Designing a minibinder for a Mesorhizobium SDR family oxidoreductase

How does a small protein grip a surface that mixes oily side chains, charges and exposed backbone? It must bury the oily groups while replacing the hydrogen bonds that water supplied. That is the problem posed by this target, an SDR family oxidoreductase from an unclassified Mesorhizobium, possibly one domain of it. Every structure here, and every gain or loss in binding, is a computational estimate rather than a measurement.

Target sequence: MRGYFTVVQAASHRLSPTGSIVMMCGAAAVRPPAMGFSLLAAEGASIPGFGKALARELSPVRVTVVMAGLVDTPINSARREQSAKWAETSLPARRFGQPEDLADAIIFAMRNPYTTGGILVVDGGLLIA

Starting binder: SVKAVVEALAKRLSDPKVRKELKNPDDDPDKFREVVQKVSDNYPSIILEDDDGDIVGLILFPSFLV

This is the structural model for those sequences.
């Protein structure tokens, strides 16, 4: 969270009025993990609020939060297989997210001139699973 | 990992139509990736600039995402 503020502060004088900011956060912002991640969940939960405030303060620069669910990342083979199986049976999307799913959402948020101040949830349905 | 998402973005942004629509002119994609790595050690970011050096896109990643 503090890193986001620092980068935005450093960039603020160079922002094009037609430009946009995309801030990534994880589903832990809304659906915290069961144990051991309370600090991470609290930090993640602040990102949507910061995004809303920035969208107002930096207008007409657009600011969107993209909230990611489970995404296929490097993990050991057994743990990755367990997570993939869970996603296939438990997520409405019935699969792991891929980096490309997030990339497409980020580009959409940057391209769409009427998208600002909100959260674009790209989680395969994790928040309702 | 953030790296996998950055690579997927770089691939999508290699399409000149996409870059033009974002007002990010034909810059070297490898330089684009290098800039991401240099902006923040703890909070990686991607900066897209127009020809005048104004920021048209700023993408912020937490270190724990992906």
């Amino acid at each position: 969270m503090r890193g986001y503020f620092t980068v935005v502060q450093a960039a603020s004088h160079r922002l094009s009025p037609t430009g946009s900011i995309v801030m990534m956060c994880g589903a832990a912002a809304v659906r915290p993990p069961a144990m051991g991640f309370s600090l991470l969940a609290a930090e993640g939960a602040s990102i949507p609020g910061f995004g809303k405030a920035l969208a107002r303060e930096l207008s007409p620069v657009r600011v969107t939060v993209v909230m990611a669910g489970l995404v296929d990342t490097p993990i050991n083979s057994a743990r990755r297989e367990q997570s993939a199986k869970w996603a296939e049976t438990s997520l409405p999307a019935r699969r792991f997210g891929q980096p490309e799913d997030l990339a497409d959402a980020i580009i959409f948020a940057m391209r769409n001139p009427y998208t600002t101040g909100g959260i674009l949830v790209v989680d395969g349905g994790l928040l309702i699973a | 990992s953030v790296k996998a998402v950055v690579e997927a973005l770089a691939k999508r942004l290699s399409d000149p139509k996409v870059r033009k629509e974002l007002k990010n002119p034909d810059d070297d994609p490898d330089k684009f990736r290098e800039v991401v790595q240099k902006v923040s050690d703890n909070y990686p970011s991607i900066i897209l600039e127009d020809d005048d050096g104004d920021i048209v896109g700023l993408i912020l990643f937490p270190s724990f995402l992906v």

In the starting model, two of the 66-residue binder's helices lie against the target stretch from Pro99 to Arg111, while its third strand pairs with the target strand from Ser20 to Met24. Each variant is made from, and compared with, the working design, meaning the best so far. Swapped residues always belong to the binder.

1. What follows from swapping Val5 to Glu, Ile55 to His and Leu58 to Ala? Val5 touches target Pro99 and Leu102, Ile55 meets target Ala11, Arg14 and Leu15, and Leu58 covers target Val7 and Ile21. Prediction: the variant is predicted to weaken binding sharply, and no reliable bound arrangement emerges. Making two oily contacts polar and shrinking another probably removes too much buried surface, though the blame cannot be divided.

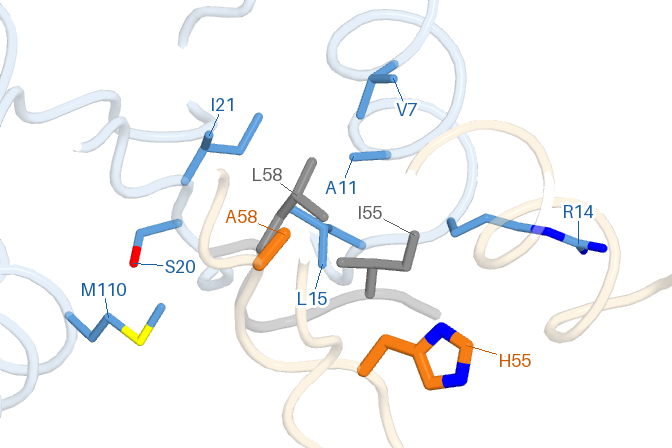
Ile55 to His and Leu58 to Ala near target Val7, Ala11, Leu15 and Ile21, with old side chains gray, new ones orange and target residues blue. Dashes in these pictures mark polar contacts in a single prediction; the text goes by what most predictions agree on, which may be fewer bonds.

2. How about Arg12 to Glu, Leu60 to Phe and Leu65 to Ile? Arg12 forms a salt bridge with target Asp104, Leu60 nestles among target Tyr4, Val7 and Met23, and Leu65 has no lasting partner. Prediction: these swaps are predicted to weaken binding greatly, leaving the binder's placement uncertain. Glu12 could repel the aspartate, and Phe60 could crowd its pocket.

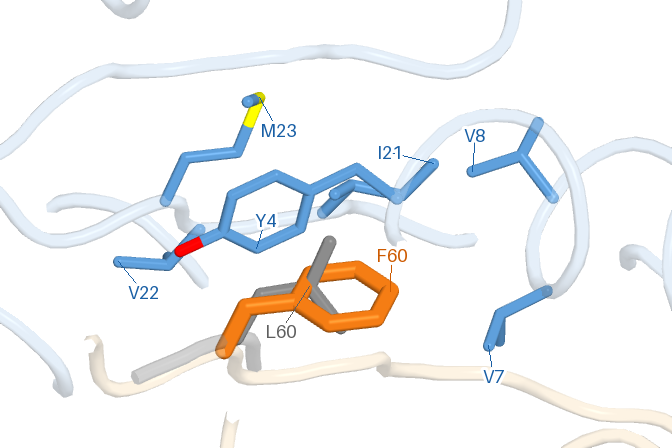
Leu60 to Phe beside target Tyr4, Val7 and Met23.

3. Suppose we swap Val39 to Tyr and Phe64 to Ser? Val39, on the first strand, makes no regular target contact, while Phe64, in the tail, touches target Leu40. Prediction: the pair is predicted to strengthen binding and becomes the working design. Tyr39 reaches target Thr6 and Val7, Ser64 lets go, and binder Leu65 settles against target Cys25. The ring's reach may help, but neither swap is tested alone.

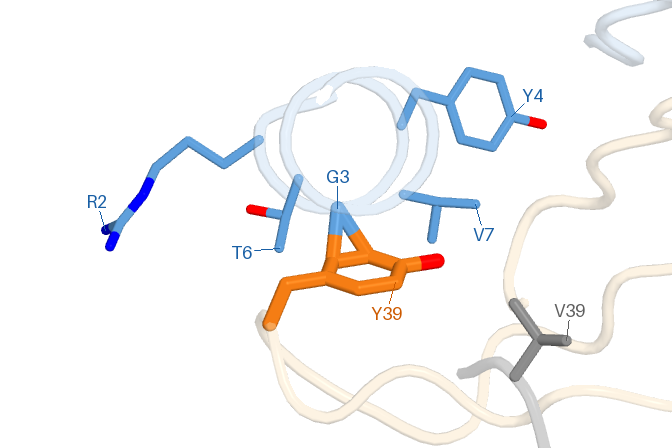
Val39 to Tyr near target Gly3, Thr6 and Val7.

4. What does Asp26 to Phe do, at a loop position with no persistent target contact? Prediction: it is predicted to weaken binding. Phe26 finds no partner either, and contacts gained elsewhere, including binder Pro62 with target Tyr4, do not explain the loss. Perhaps an oily ring suits this loop less well than a charge.

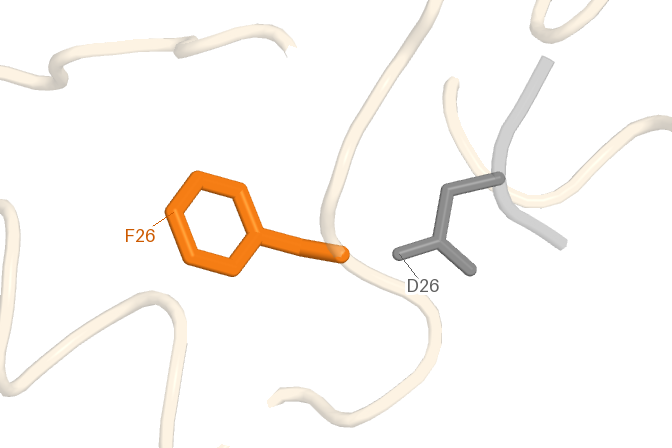
Asp26 to Phe, with no target residue near enough to draw.

5. What happens with Phe61 to Tyr and Pro62 to Ala, at the end of the pairing strand? Both old residues touch target Met24, and Phe61 also reaches target Ile106. Prediction: together they are predicted to weaken binding. Tyr61 keeps only Met24, while Ala62 shifts to target Tyr4 and hydrogen-bonds to it through its backbone. The hydroxyl may suit the oily patch poorly, or proline's rigidity may be missed.

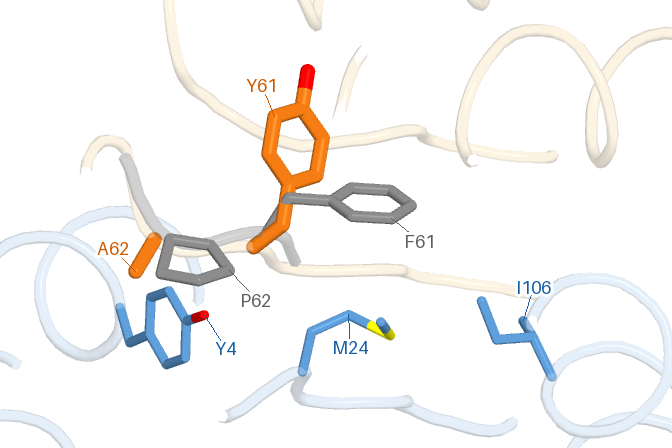
Phe61 to Tyr and Pro62 to Ala with target Tyr4, Met24 and Ile106.

6. And if Phe61 to Tyr comes with Leu58 to Tyr? Phe61 rests on target Met24 and Ile106, and Leu58 on target Val7 and Ile21. Prediction: this combination is predicted to weaken binding severely, with no dependable docking position. Since Tyr61 still allowed docking in variant 5, suspicion falls on Tyr58, whose bulk could disturb the strand pairing.

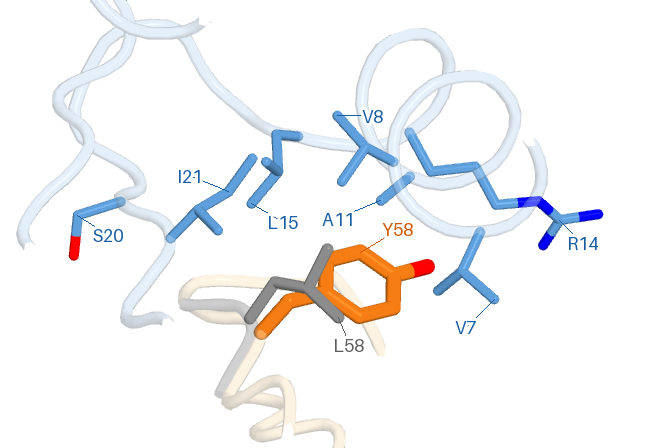
Leu58 to Tyr among target Val7, Ala11 and Ile21.

7. Where do Leu22 to Asp, Glu49 to Trp and Leu65 to Met lead? Leu22 leans on target Met110 and Arg111, Glu49 forms a salt bridge with target Arg14, and Leu65 touches target Met24 and Cys25. Prediction: they are predicted to weaken binding considerably. Met65 keeps its partners, but Asp22 disengages, Trp49 only grazes the arginine, and contacts with target Leu102, Ile106 and Ile107 fade. Losing both an oily anchor and a charge pair is a plausible cause.

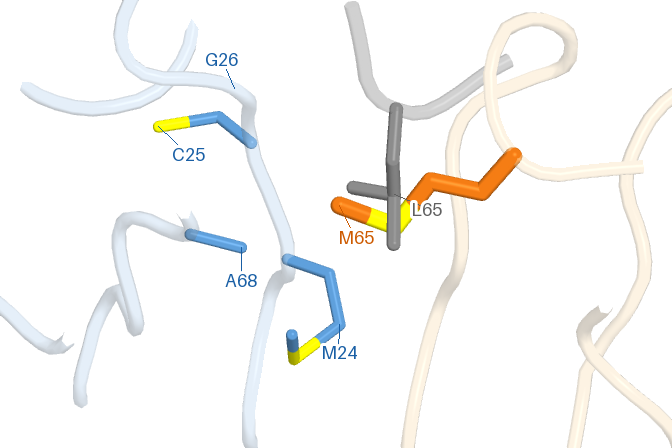
Leu65 to Met beside target Met24, Cys25 and Ala68.

8. What of Arg12 to Asp, Tyr39 to Met and Pro62 to Phe? Arg12 pairs with target Asp104, Tyr39 touches target Thr6 and Val7, and Pro62 meets target Met24. Prediction: the trio is predicted to weaken binding by a wide margin. Phe62 reaches target Tyr4, Met23, Ile47 and Phe50, but Met39 disengages and Asp12 puts a negative charge beside Asp104. Binder Leu60 also loses target Val7. Repulsion and lost packing probably outweigh the ring's new contacts.

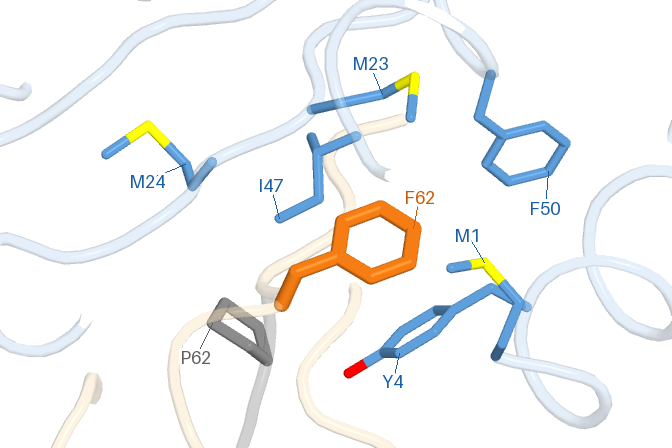
Pro62 to Phe among target Tyr4, Met23, Ile47 and Phe50.

9. How do Leu58 to Phe and Ile59 to Gln fare? Leu58 fits against target Val7 and Ile21, and its strand neighbor Ile59 against target Val22, Ile106 and Met110. Prediction: the swaps are predicted to weaken binding drastically, and the model cannot place the binder with confidence. A ring may fit poorly at position 58, while glutamine would bring a polar amide into oily surroundings.

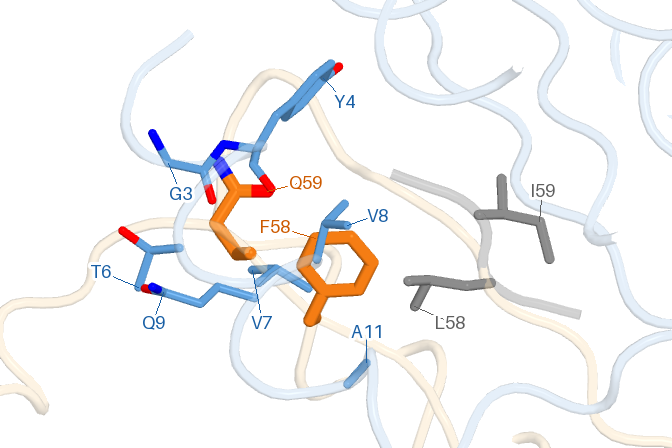
Leu58 to Phe and Ile59 to Gln, with target Tyr4, Val7 and Ala11.

10. What comes of Asp27 to Lys, which reverses a loop charge that has no consistent target partner? Prediction: the swap is predicted to strengthen binding and joins the working design. Lys27 has no partner either, so contacts offer no explanation. It might ease repulsion within this aspartate-rich binder loop.

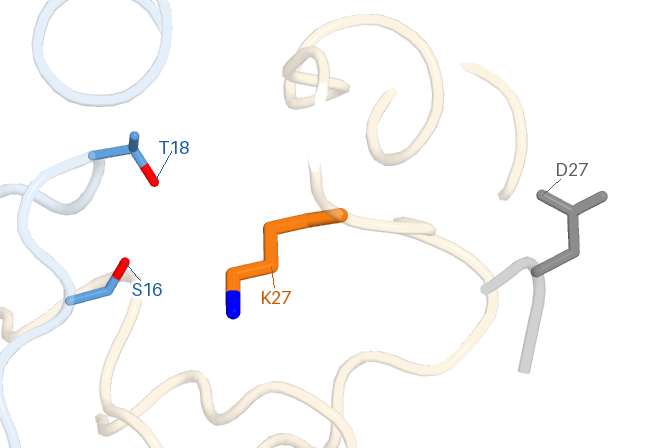
Asp27 to Lys near target Ser16 and Thr18.

11. What about Ile55 to Met? Ile55 lies on the pairing strand against target Ala11, Arg14 and Leu15, with backbone hydrogen bonds to target Arg14 and Ser16. Prediction: this swap alone is predicted to weaken binding markedly. Met55 keeps all those contacts, although the binder's tail loses target Ala68 and Phe37. Isoleucine's branched, strand-favoring shape may provide a firmness that flexible methionine lacks.

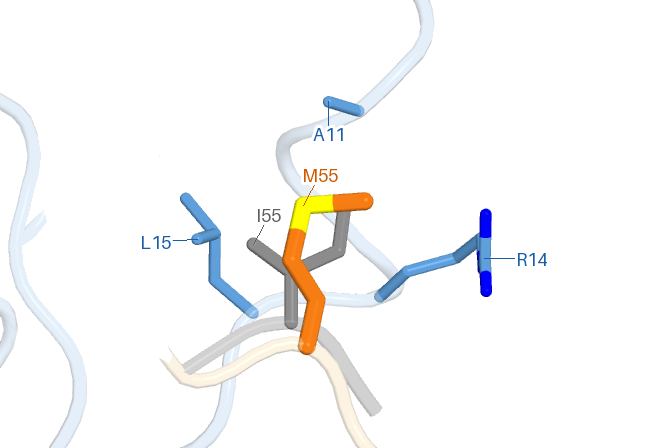
Ile55 to Met against target Ala11, Arg14 and Leu15.

12. What results from Pro25 to Ala with Leu65 to Phe? Pro25 sits in a loop without regular target contact, while Leu65 now touches target Met24, Cys25 and Ala68. Prediction: the variant is predicted to weaken binding substantially. Ala25 stays unengaged, Phe65 loses Cys25, and binder Val5 and Phe61 slip from target Pro99, Leu102 and Ile106. A looser loop or a bulkier tail could shift the fit, despite new contacts with target Met1 and Tyr4.

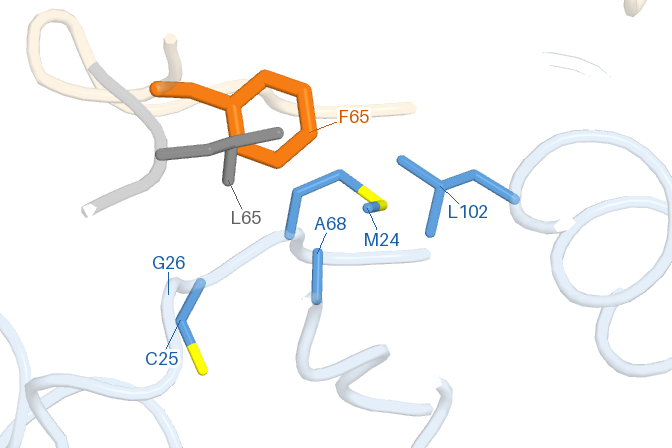
Leu65 to Phe near target Met24, Cys25 and Ala68.

13. How does the binder respond to Arg12 to Lys and Pro62 to Ser? Arg12 engages target Asp104 and Ile107, and Pro62 touches target Met24. Prediction: the two are predicted to weaken binding. Lys12 keeps the salt bridge and adds target Glu100 and Ala103. Ser62 moves to target Tyr4, and the tail releases target Ala28 and Ala68. With the charge pair intact, losing proline is a plausible but unproven cause.

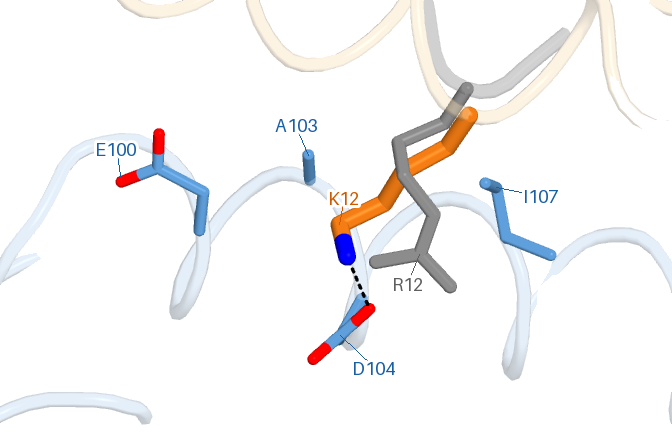
Arg12 to Lys beside target Glu100, Ala103, Asp104 and Ile107.

14. What if Ala4 to Glu accompanies Leu65 to Phe? Ala4, on the first helix, touches target Pro99, and Leu65 meets target Met24, Cys25 and Ala68. Prediction: this pairing is predicted to weaken binding. Both positions keep their partners, but binder Phe61 loses target Ile106 and binder Val66 leaves target Ala28. Phe61 also slipped in variant 12, hinting that Phe65 displaces its neighbors.

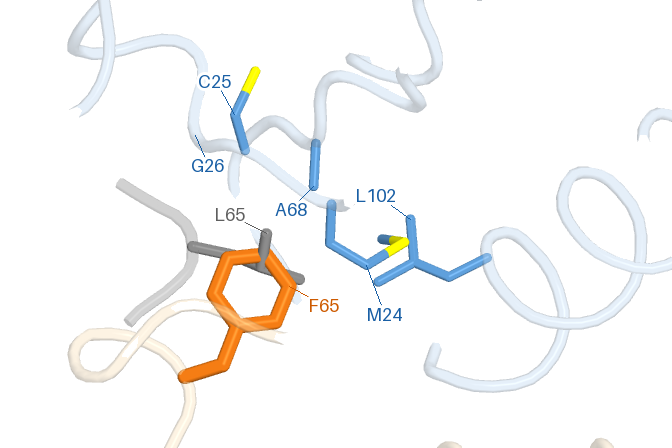
Leu65 to Phe with target Met24, Cys25, Ala68 and Leu102.

15. What is the effect of Ala4 to Glu, Asp26 to Phe and Val66 to Asn? Ala4 touches target Pro99, Asp26 has no partner, and Val66 contacts target Ala28 and Phe37, with a backbone bond to the former. Prediction: the set is predicted to weaken binding. Glu4 adds target Pro74 and Phe26 stays unengaged, while Asn66 gives up the old contacts and merely brushes target Leu40 and Leu70. A polar tip may hold less well, though the other swaps cloud that reading.

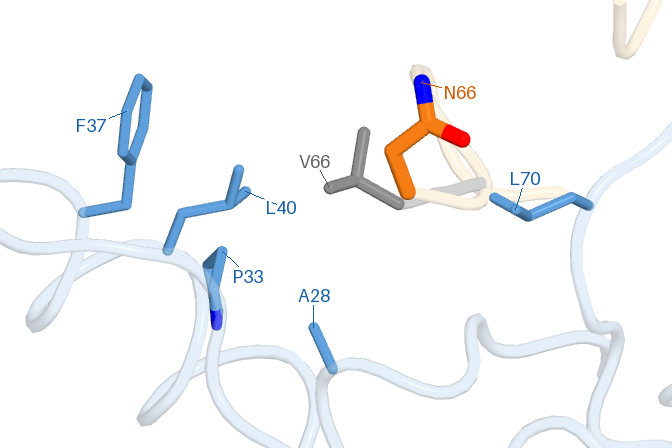
Val66 to Asn among target Ala28, Phe37, Leu40 and Leu70.

16. How about Ala8 to Val, Ile47 to Leu and Ile59 to Val? Ala8 touches target Pro99, Ile47 lacks a lasting partner, and Ile59 meets target Val22, Ile106 and Met110. Prediction: the group is predicted to strengthen binding and is carried forward. Val8 adds target Glu100, Leu47 skims target Arg14, and Val59 keeps Val22 and Ile106 but releases Met110. These small nonpolar adjustments may improve the fit, though none earns individual credit.

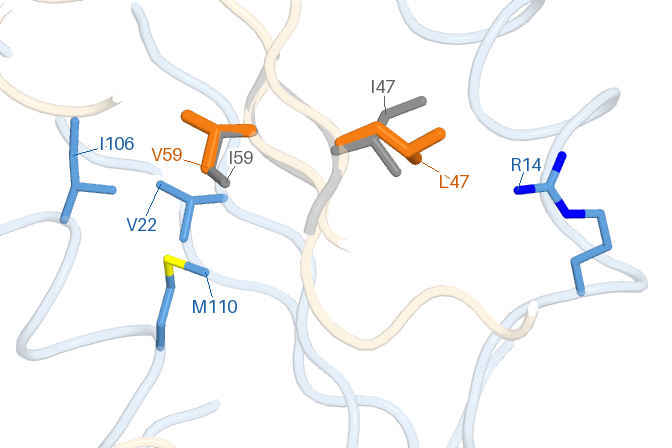
Ile59 to Val and Ile47 to Leu with target Arg14, Val22, Ile106 and Met110.

17. What do Ala4 to Glu and Asp26 to Phe do in this working design? Ala4 still touches target Pro99, and Asp26 remains away from the target. Prediction: they are predicted to weaken binding greatly. Glu4 keeps Pro99 and Phe26 finds no partner, so the contacts leave the drop unexplained.

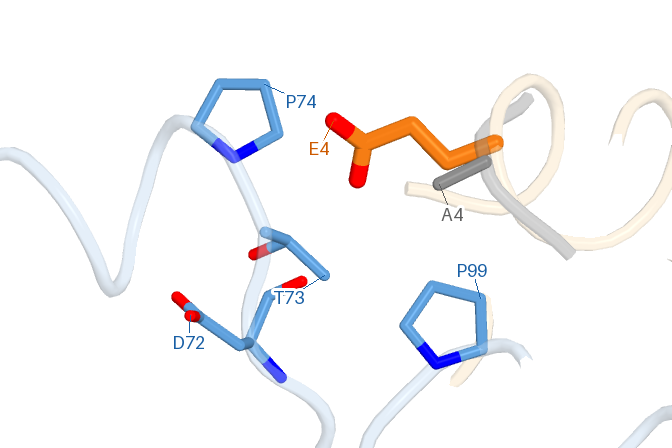
Ala4 to Glu near target Asp72, Pro74 and Pro99.

18. And Asp26 to Phe by itself, at that same unengaged loop position? Prediction: it is predicted to weaken binding, though less than variant 17. Phe26 again makes no regular contact. The comparison suggests that Glu4 carries its own cost, perhaps from nearby acidic groups on the target.

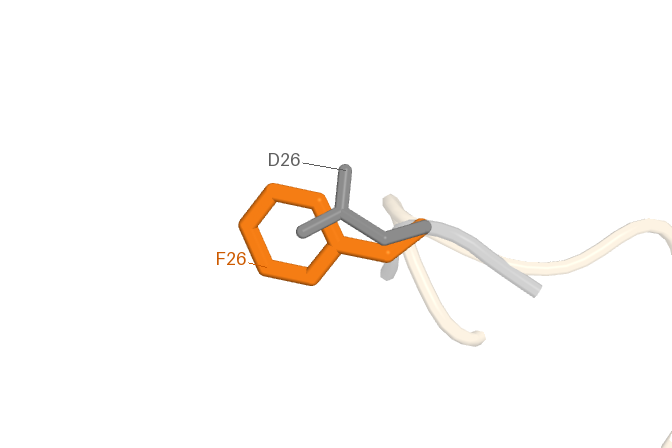
Asp26 to Phe, with no target residue within drawing range.

The best design overall is variant 16, which is predicted to bind far more strongly than the start, with a confidently modelled interface. It carries Ala8 to Val, Asp27 to Lys, Val39 to Tyr, Ile47 to Leu, Ile59 to Val and Phe64 to Ser.

Final binder: SVKAVVEVLAKRLSDPKVRKELKNPDKDPDKFREVVQKYSDNYPSILLEDDDGDIVGLVLFPSSLV

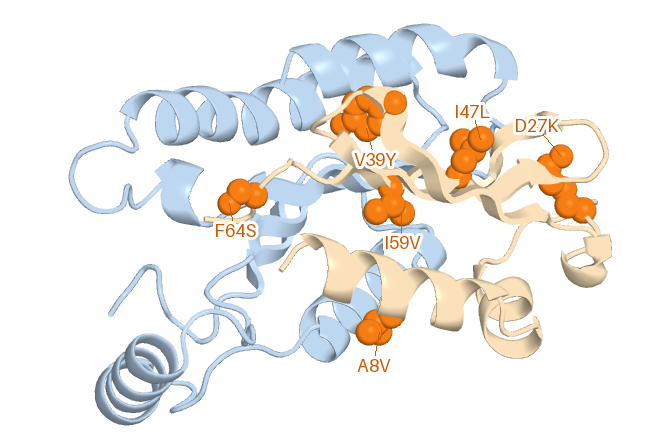
The final complex, with the target pale blue, the binder pale orange and the changed side chains as orange spheres.

So what does this target want? The predictions favor a binder strand paired with target Ser20 to Met24 and lined with nonpolar side chains: isoleucine at 55, leucine at 58 and 60, valine or isoleucine at 59 and phenylalanine at 61, followed by Pro62. Binder Val5, Val8, Leu9 and Leu22 cover the oily parts of the target helix from Pro99 to Arg111, binder Tyr39 reaches target Val7, and binder Leu65 holds the tail against target Met24, Cys25 and Ala68. Charges are favored where they find opposites: binder Arg12 with target Asp104, binder Glu49 with target Arg14, and binder Glu21 with target Arg111.

In the binder, the predictions favor lysine over aspartate at 27, and they argue against phenylalanine at 26 and methionine at 55. Less certainly, since these swaps come in groups, they discourage acids at 4 and 12, rings at 58, 60 and 65, polar groups on the oily anchors, and the loss of Pro62.